Student: The target is an RsbT co-antagonist protein RsbRD N-terminal domain-containing protein from Verrucomicrobiota, or possibly one domain of it.

Target sequence: MNRKSLDQILGRMEHHLECWKQFNDYMSLARTKKYGPEDETQFLEIKCVLTQELELILAQLDNVPISREEVHTLIAAIPSIRYLSELNEGNLKTLENQWHKMFMNWQAVLGQLKVRREEQEGQNFLGRIFGTKAKPVDK

Starting binder, a 117-residue nanobody: QVQLVESGGGLVQPGGSLRLSCAASRSLLGVLEVGWYRQAPGKERESVASHRKVGSPDYADSVKGRFTISRDNAKNTVYLQMNSLKPEDTAVYYCTTLSIYSYPPSWGQGTQVTVSS

Structure prediction before any mutation:
């Protein structure tokens, strides 16, 4: 994968992770019960974008440790914020743990892509010796 | 693509306050995250504050308790209230937005904040 393609998928992956963070933010509204129709609309939009981005990511990357089925199963298990707000604590915690595992798996994919970019910079041998690029902001 | 225009910068004495505004050319309802970054002369650009649509804002440790990010979706405007300003806050401040549909984030052209006697 050339540098331009690698930078493009890194940007897509950063966006994908941000969308997963916001998926969790809307899940957390279920516990506070402070949500309305606008929140439900935004939650649906995030789910749509996650589904579409997944296909774009899987088309660009090999050996992604996250299956299409895993993503679709988690998204389908959470049809709305209202649905989550009506679950018992055990079932809600199970879904929150599934999100956490999903998020950590995507973080690992991002980390591997960042390592690949640094290896590509190192294979352009002297470019790595002269400096370190600014690190992405940690979250 | 969202166009962003910052305003409200200027010269202020230490301990003073400023409110930065960031006008967006499109509705903020389709924006996942808004943020403020700053860049002092000779330094790298750093995150100051960010706010996802849901949840609590995040702040750099150096500005916690002094700065507050907010948004007004009806006016398509993001704000940064800066209180108890210090000379170390002197920088160009940039507004950012991350669209639900695309990466990278959009950036404004910046507004200068100068804190000095």
């Amino acid at each position: 994968m050339n540098r331009k393609s690698l930078d493009q998928i890194l940007g897509r992956m950063e966006h994908h992770l941000e969308c997963w963070k916001q998926f969790n933010d809307y899940m957390s509204l279920a516990r506070t019960k402070k949500y309305g129709p606008e929140d439900e609309t935004q939650f649906l939009e995030i789910k749509c974008v996650l589904t579409q981005e997944l296909e774009l990511i899987l088309a660009q990357l090999d050996n992604v440790p996250i299956s299409r089925e895993e993503v679709h199963t988690l998204i389908a298990a959470i049809p709305s914020i209202r649905y989550l707000s009506e679950l018992n604590e055990g079932n809600l915690k199970t879904l929150e743990n599934q999100w956490h595992k999903m998020f950590m798996n995507w973080q690992a994919v991002l980390g591997q892509l960042k390592v690949r970019r640094e290896e590509q910079e190192g294979q352009n041998f002297l470019g790595r010796i002269f400096g370190t690029k600014a690190k992405p902001v940690d979250k | 693509q969202v166009q962003l225009v910052e305003s409200g910068g200027g010269l202020v004495q230490p301990g003073g306050s400023l409110r930065l505004s960031c006008a967006a050319s499109r509705s903020l309802l389709g924006v996942l995250e808004v943020g403020w970054y700053r860049q002092a002369p000779g330094k790298e650009r750093e995150s100051v504050a960010s706010h996802r649509k849901v949840g609590s804002p995040d702040y750099a440790d150096s500005v916690k308790g002094r700065f507050t990010i907010s948004r007004d979706n009806a006016k398509n405007t993001v704000y940064l209230q800066m209180n108890s300003l210090k000379p170390e806050d002197t920088a160009v401040y940039y507004c950012t937005t991350l669209s639900i549909y695309s990466y990278p984030p959009s950036w404004g052209q910046g507004t200068q904040v100068t804190v000095s006697s």

What is the site like?

Tutor: It is a helical surface, mixing acidic target residues such as Glu18, Asp25 and Glu45 with His15, Gln22, Tyr26 and the nonpolar Leu29, Ile46 and Val49. Numbering is sequential along each chain, not by an antibody scheme. All structures and binding changes here are computed predictions, not laboratory measurements. Each mutant is built on and compared with the template, the best design so far.

Student: How does E33V+V54G do?

Tutor: It ranks lower than the starting design. Binder Glu33 in CDR1 sits near the like-charged target Glu18, while Val54 in CDR2 rests against target Asp25, Tyr26 and Leu29. The mutant cannot be placed reliably, so its contacts are unknown. Losing the Val54 side chain may cost more than removing the repulsion saves.

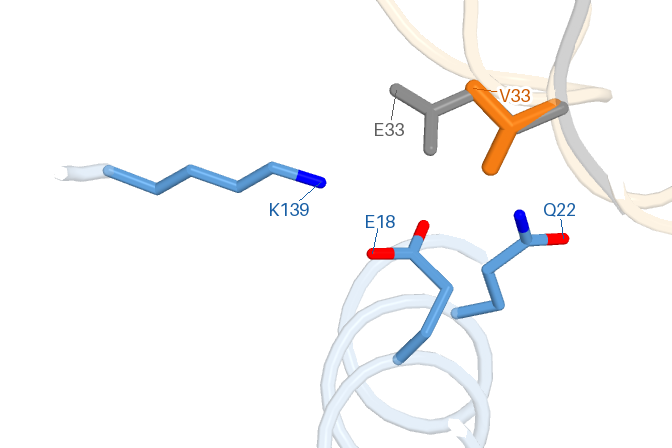
E33V, laid onto the earlier pose, near target Glu18 and Gln22, with the old side chain gray, the new one orange and target residues blue. The close-ups each come from a single predicted structure, whose polar contacts are dashed; the text goes by what most predictions agree on, which may be fewer bonds.

Student: What about L98E+S102E in CDR3?

Tutor: The pair is predicted to weaken binding. In the template, Leu98 lies against target His15 and Glu18, and Ser102 just brushes His15. No trustworthy pose emerges for the mutant, but adding negative charge near target Glu18 is a plausible liability.

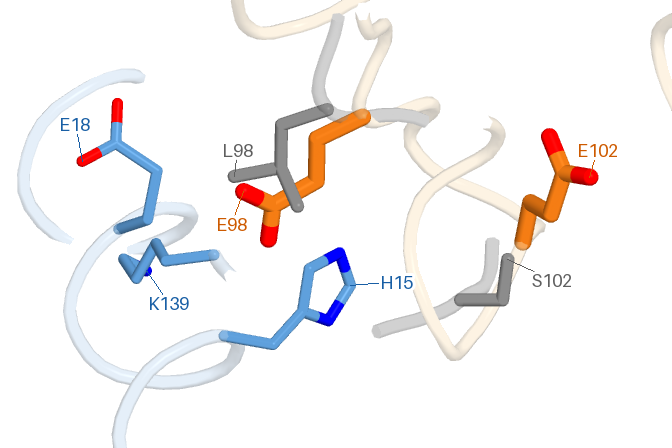
L98E and S102E with target His15 and Glu18.

Student: And K53R?

Tutor: It ranks higher and becomes the template. Lys53 in CDR2 contacts target Gln42. Arginine keeps that contact, adds packing against target Tyr26 and forms a salt bridge with Glu45. The charge is unchanged, so the gain probably comes from its longer reach and broad, flat tip.

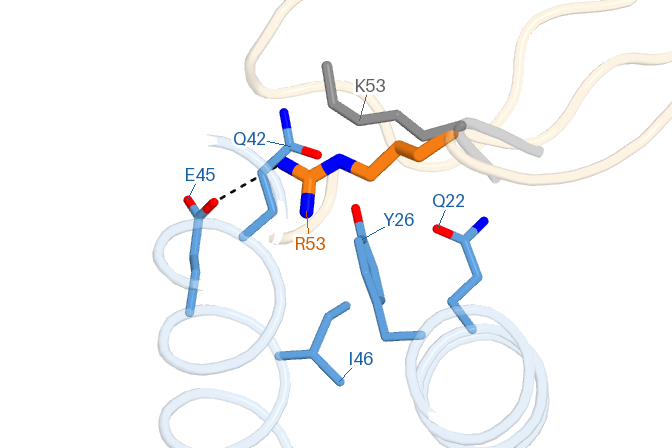
K53R with target Tyr26, Gln42 and Glu45.

Student: What happens with L29E+L32A+I100T?

Tutor: It is predicted to destabilize the complex greatly. In the template, binder Leu29 grazes target Glu38, and binder Leu32 meets target Gln22 through packing and a backbone hydrogen bond. Ile100 in CDR3 covers target Glu45, Ile46 and Val49, with a backbone hydrogen bond to His15. The mutant's placement is uncertain. Shrinking two hydrophobic side chains could hurt, as could an acid near Glu38, but the effects cannot be separated.

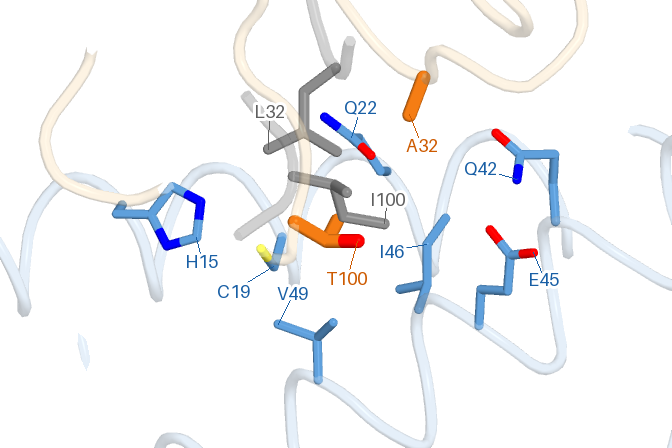
L32A and I100T with target His15, Gln22, Ile46 and Val49.

Student: How about S102L alone?

Tutor: That ranks far lower. Binder Ser102 has only glancing contact with target His15, and the mutant has no dependable pose, so contacts don't explain the drop. Perhaps the loop needs a small or polar residue here.

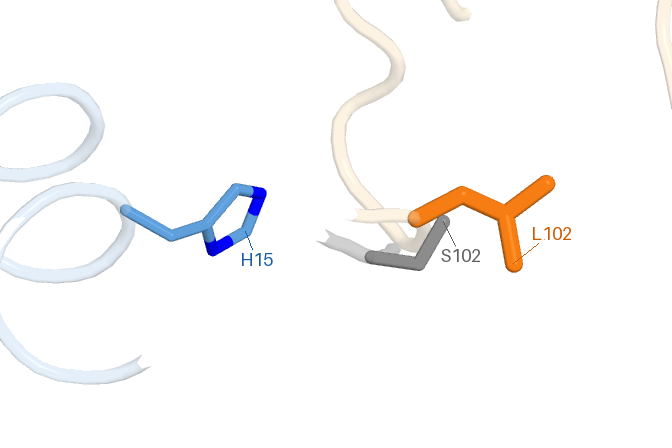
S102L with target His15.

Student: What does E33V+Y103P do?

Tutor: It is predicted to stabilize the complex, and both replacements enter the template. Binder Val33 packs against target Glu18, where glutamate put like charges together. In CDR3, Tyr103 lies on target Gly11, Glu14 and His15, whereas proline meets Arg12 and His15. Binder Arg53 also trades target Tyr26 for Gln22. Relief of repulsion is a likely contributor, though neither replacement is isolated. The result also casts suspicion on V54G in the first mutant.

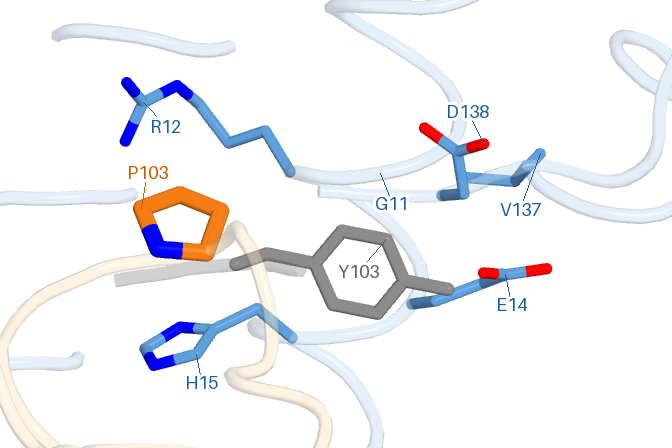
Y103P with target Gly11, Arg12, Glu14 and His15.

Student: And L32P+S99L+Y101R?

Tutor: This mutant ranks lower. The pose shifts, and binder position 32 goes from packing on target His15, Glu18, Cys19 and Gln22 to skimming Gln22 and Tyr26. The backbone hydrogen bonds from binder Leu32 to Gln22 and from binder Ser99 to His15 disappear. Arg101 in CDR3 turns tyrosine's hydrogen bond with target Glu45 into a salt bridge, and other salt bridges appear, but these apparently fail to compensate.

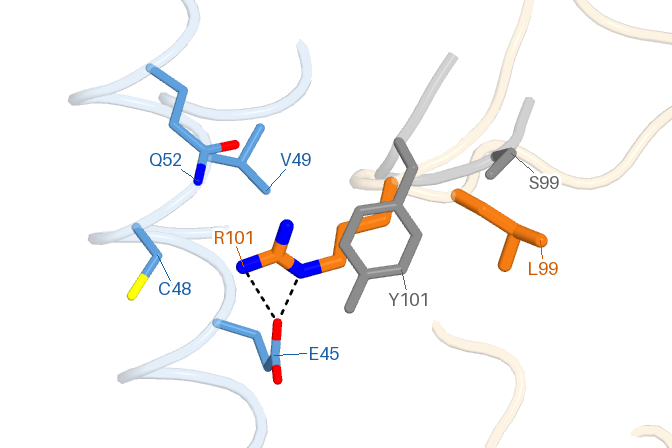
Y101R and S99L with target Glu45 and Val49.

Student: How does L29S+V33I+D58E fare?

Tutor: It is predicted to strengthen binding, so all three are carried forward. Binder Ser29 gives up leucine's faint touch on target Gln42, Ile33 packs against target Glu18 as valine does, and position 58 in CDR2 has no steady contact either way. Elsewhere, binder Arg52 switches its salt bridge from target Asp25 to Glu18, nearing the like-charged Lys21, and binder Arg53 returns from target Gln22 to Tyr26. That rearrangement may help, but no single replacement can be credited.

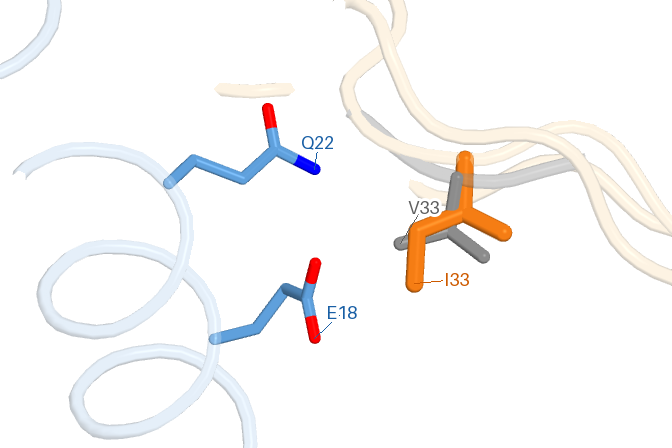
V33I with target Glu18 and Gln22.

Student: What about S29H+S102P?

Tutor: It ranks far below the template. Binder His29 gains only marginal contact with target Glu38, Gln42 and Glu45, and Pro102, like serine, hardly reaches the target. The binder shifts, losing the hydrogen bond from its Tyr101 to target Glu45 and the packing of its Pro103 on target Arg12 and His15. Consecutive prolines might distort CDR3, although the histidine could share the blame.

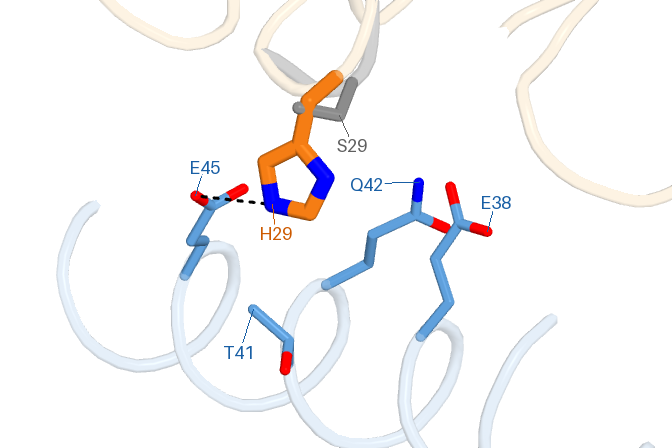
S29H, with the old binder laid onto the new pose, near target Glu38, Gln42 and Glu45.

Student: And S29N+V54I+P103N?

Tutor: Weaker binding is predicted. Binder Ile54 keeps valine's partners, target Asp25, Tyr26 and Leu29. In a shifted pose, binder Asn29, Arg53 and Ser102 gain hydrogen bonds to target Glu38, Tyr26 and Glu53, respectively. However, Asn103 lacks proline's packing on target Arg12 and His15, and binder Leu98 leaves target Glu18. New hydrogen bonds may not repay lost packing, since polar groups must give up water to form them.

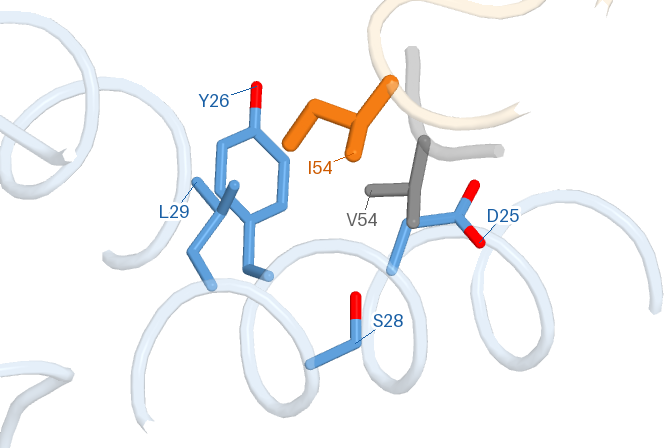
V54I, with the old binder laid onto the new pose, near target Asp25, Tyr26 and Leu29.

Student: R53K+P103Y restores two starting residues. How does it compare?

Tutor: It is predicted to weaken binding greatly. Binder Lys53 hydrogen-bonds to target Gln42 but lacks arginine's Glu45 salt bridge and Tyr26 packing. Binder Tyr103 keeps target His15 and exchanges Arg12 for Gly11. This fits the earlier gain from K53R alone, while the share due to position 103 stays unclear.

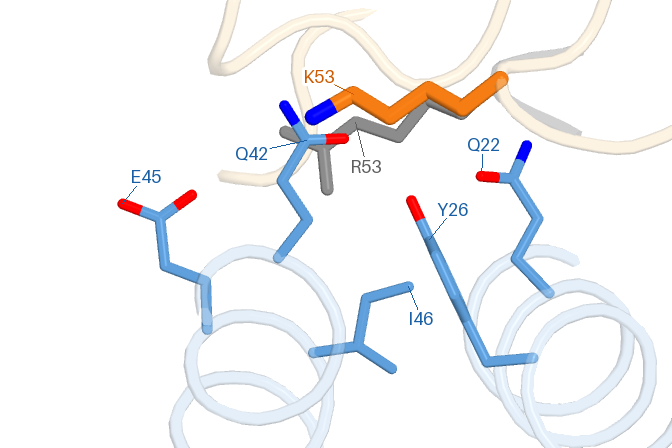
R53K with target Tyr26, Gln42 and Glu45.

Student: What about R53K+Y101R+P103Y?

Tutor: It also ranks far lower than the template. Binder Lys53 now forms a salt bridge with target Glu38, and binder Arg101 forms one with target Glu45. Their predecessors' packing on target Tyr26 and Val49 is gone, and Tyr103 again meets target Gly11 in place of Arg12. Salt bridges alone seem a poor guide to the ranking.

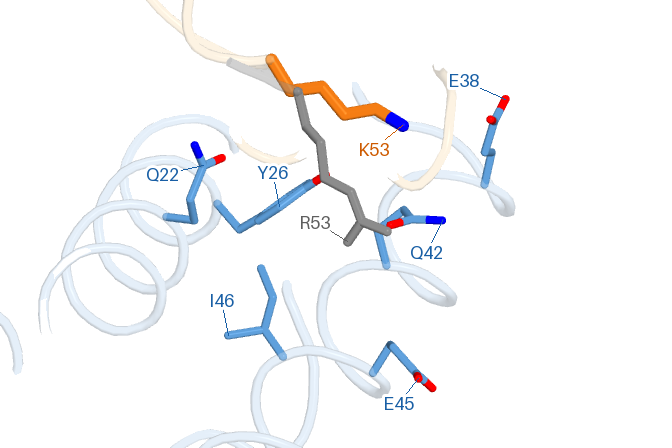
R53K with target Tyr26, Glu38, Gln42 and Glu45.

Student: How does S29G+V54S turn out?

Tutor: The prediction is a much less stable complex. Binder position 29 has no steady contact before or after. Binder Ser54 hydrogen-bonds to target Asp25 and still touches Tyr26, but loses valine's contact with target Leu29. Binder Arg53 leaves Tyr26, while Arg52 regains its Asp25 salt bridge. Reduced nonpolar packing is a likely cause, though glycine might also loosen CDR1.

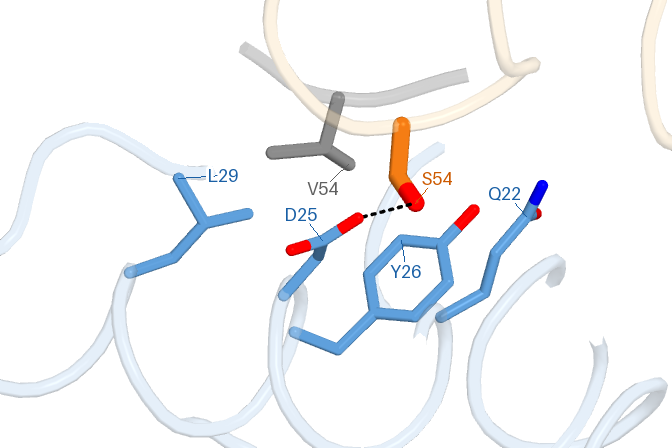
V54S with target Asp25, Tyr26 and Leu29.

Student: And Y101R by itself?

Tutor: It ranks about level, and the template keeps tyrosine. Binder Tyr101 hydrogen-bonds to target Glu45 and rests on Val49, whereas arginine here only grazes target His15. The contacts don't explain why so little changes, but this suggests that the other replacements drive the losses in the earlier mutants containing Y101R.

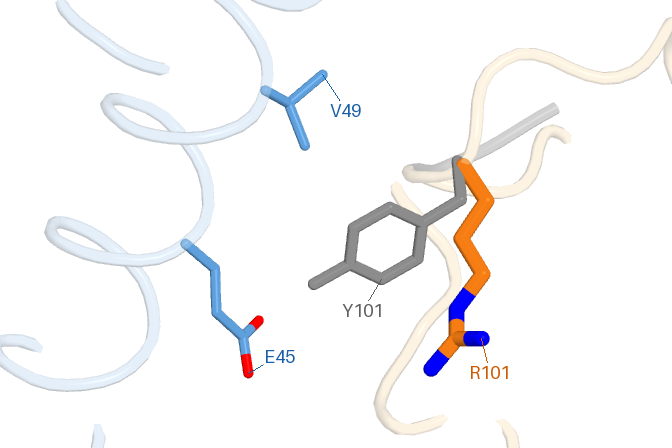
Y101R with target Glu45 and Val49.

Student: What does I100M do?

Tutor: It is predicted to destabilize the complex. Methionine keeps isoleucine's backbone hydrogen bond to target His15 and its packing on Glu45, Ile46 and Val49, so no lost partner accounts for the result. The stiffer, branched isoleucine may simply fit better.

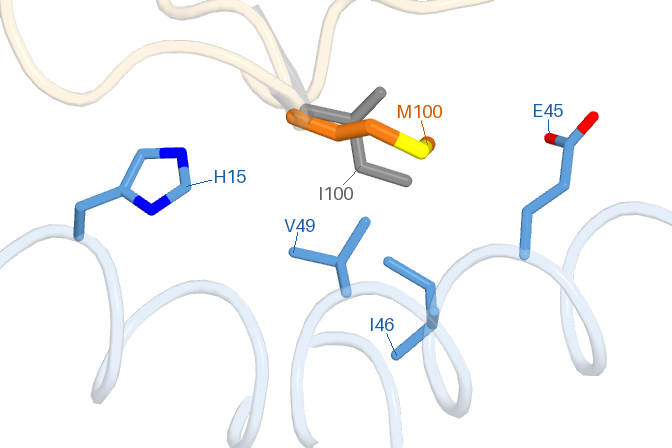
I100M with target His15, Glu45, Ile46 and Val49.

Student: Which design ranks highest overall?

Tutor: The template carrying L29S+E33I+K53R+D58E+Y103P relative to the start. It ranks far higher than the starting nanobody, although its predicted interface is only moderately confident.

Final sequence: QVQLVESGGGLVQPGGSLRLSCAASRSLSGVLIVGWYRQAPGKERESVASHRRVGSPEYADSVKGRFTISRDNAKNTVYLQMNSLKPEDTAVYYCTTLSIYSPPPSWGQGTQVTVSS

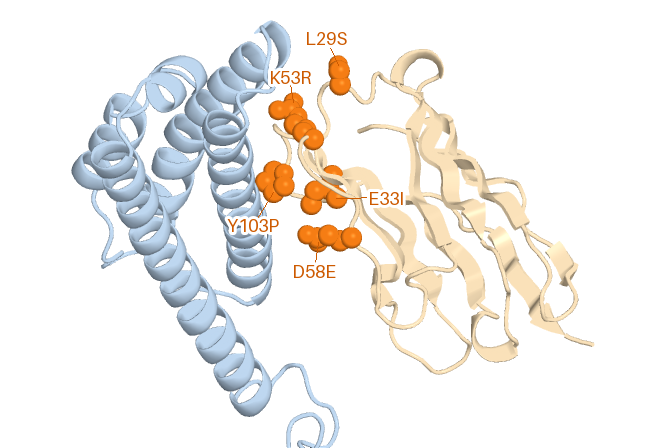
The final complex, with the target pale blue, the binder pale orange and side chains that differ from the start as orange spheres.

Student: So what does this target want from a binder?

Tutor: Single replacements give the clearest evidence. The predictions favor arginine over lysine at binder position 53, reaching target Tyr26 and Glu45, and isoleucine over methionine at 100, against target Ile46 and Val49. They also favor small, polar Ser102 over leucine, despite its minimal contact.

Less certainly, because the replacements come in groups, they favor a branched nonpolar residue at binder position 33 beside target Glu18, valine at 54 against target Tyr26 and Leu29, and proline at 103 against target Arg12 and His15. Binder Leu32, Arg52, Leu98 and Ser99 complete the modelled interface around target His15, Glu18 and Gln22, while position 101 tolerates tyrosine or arginine.

The predictions argue against acids facing target Glu18, trimming the hydrophobic side chains at binder positions 32, 54 and 100, and giving up packing or backbone hydrogen bonds for extra polar contacts.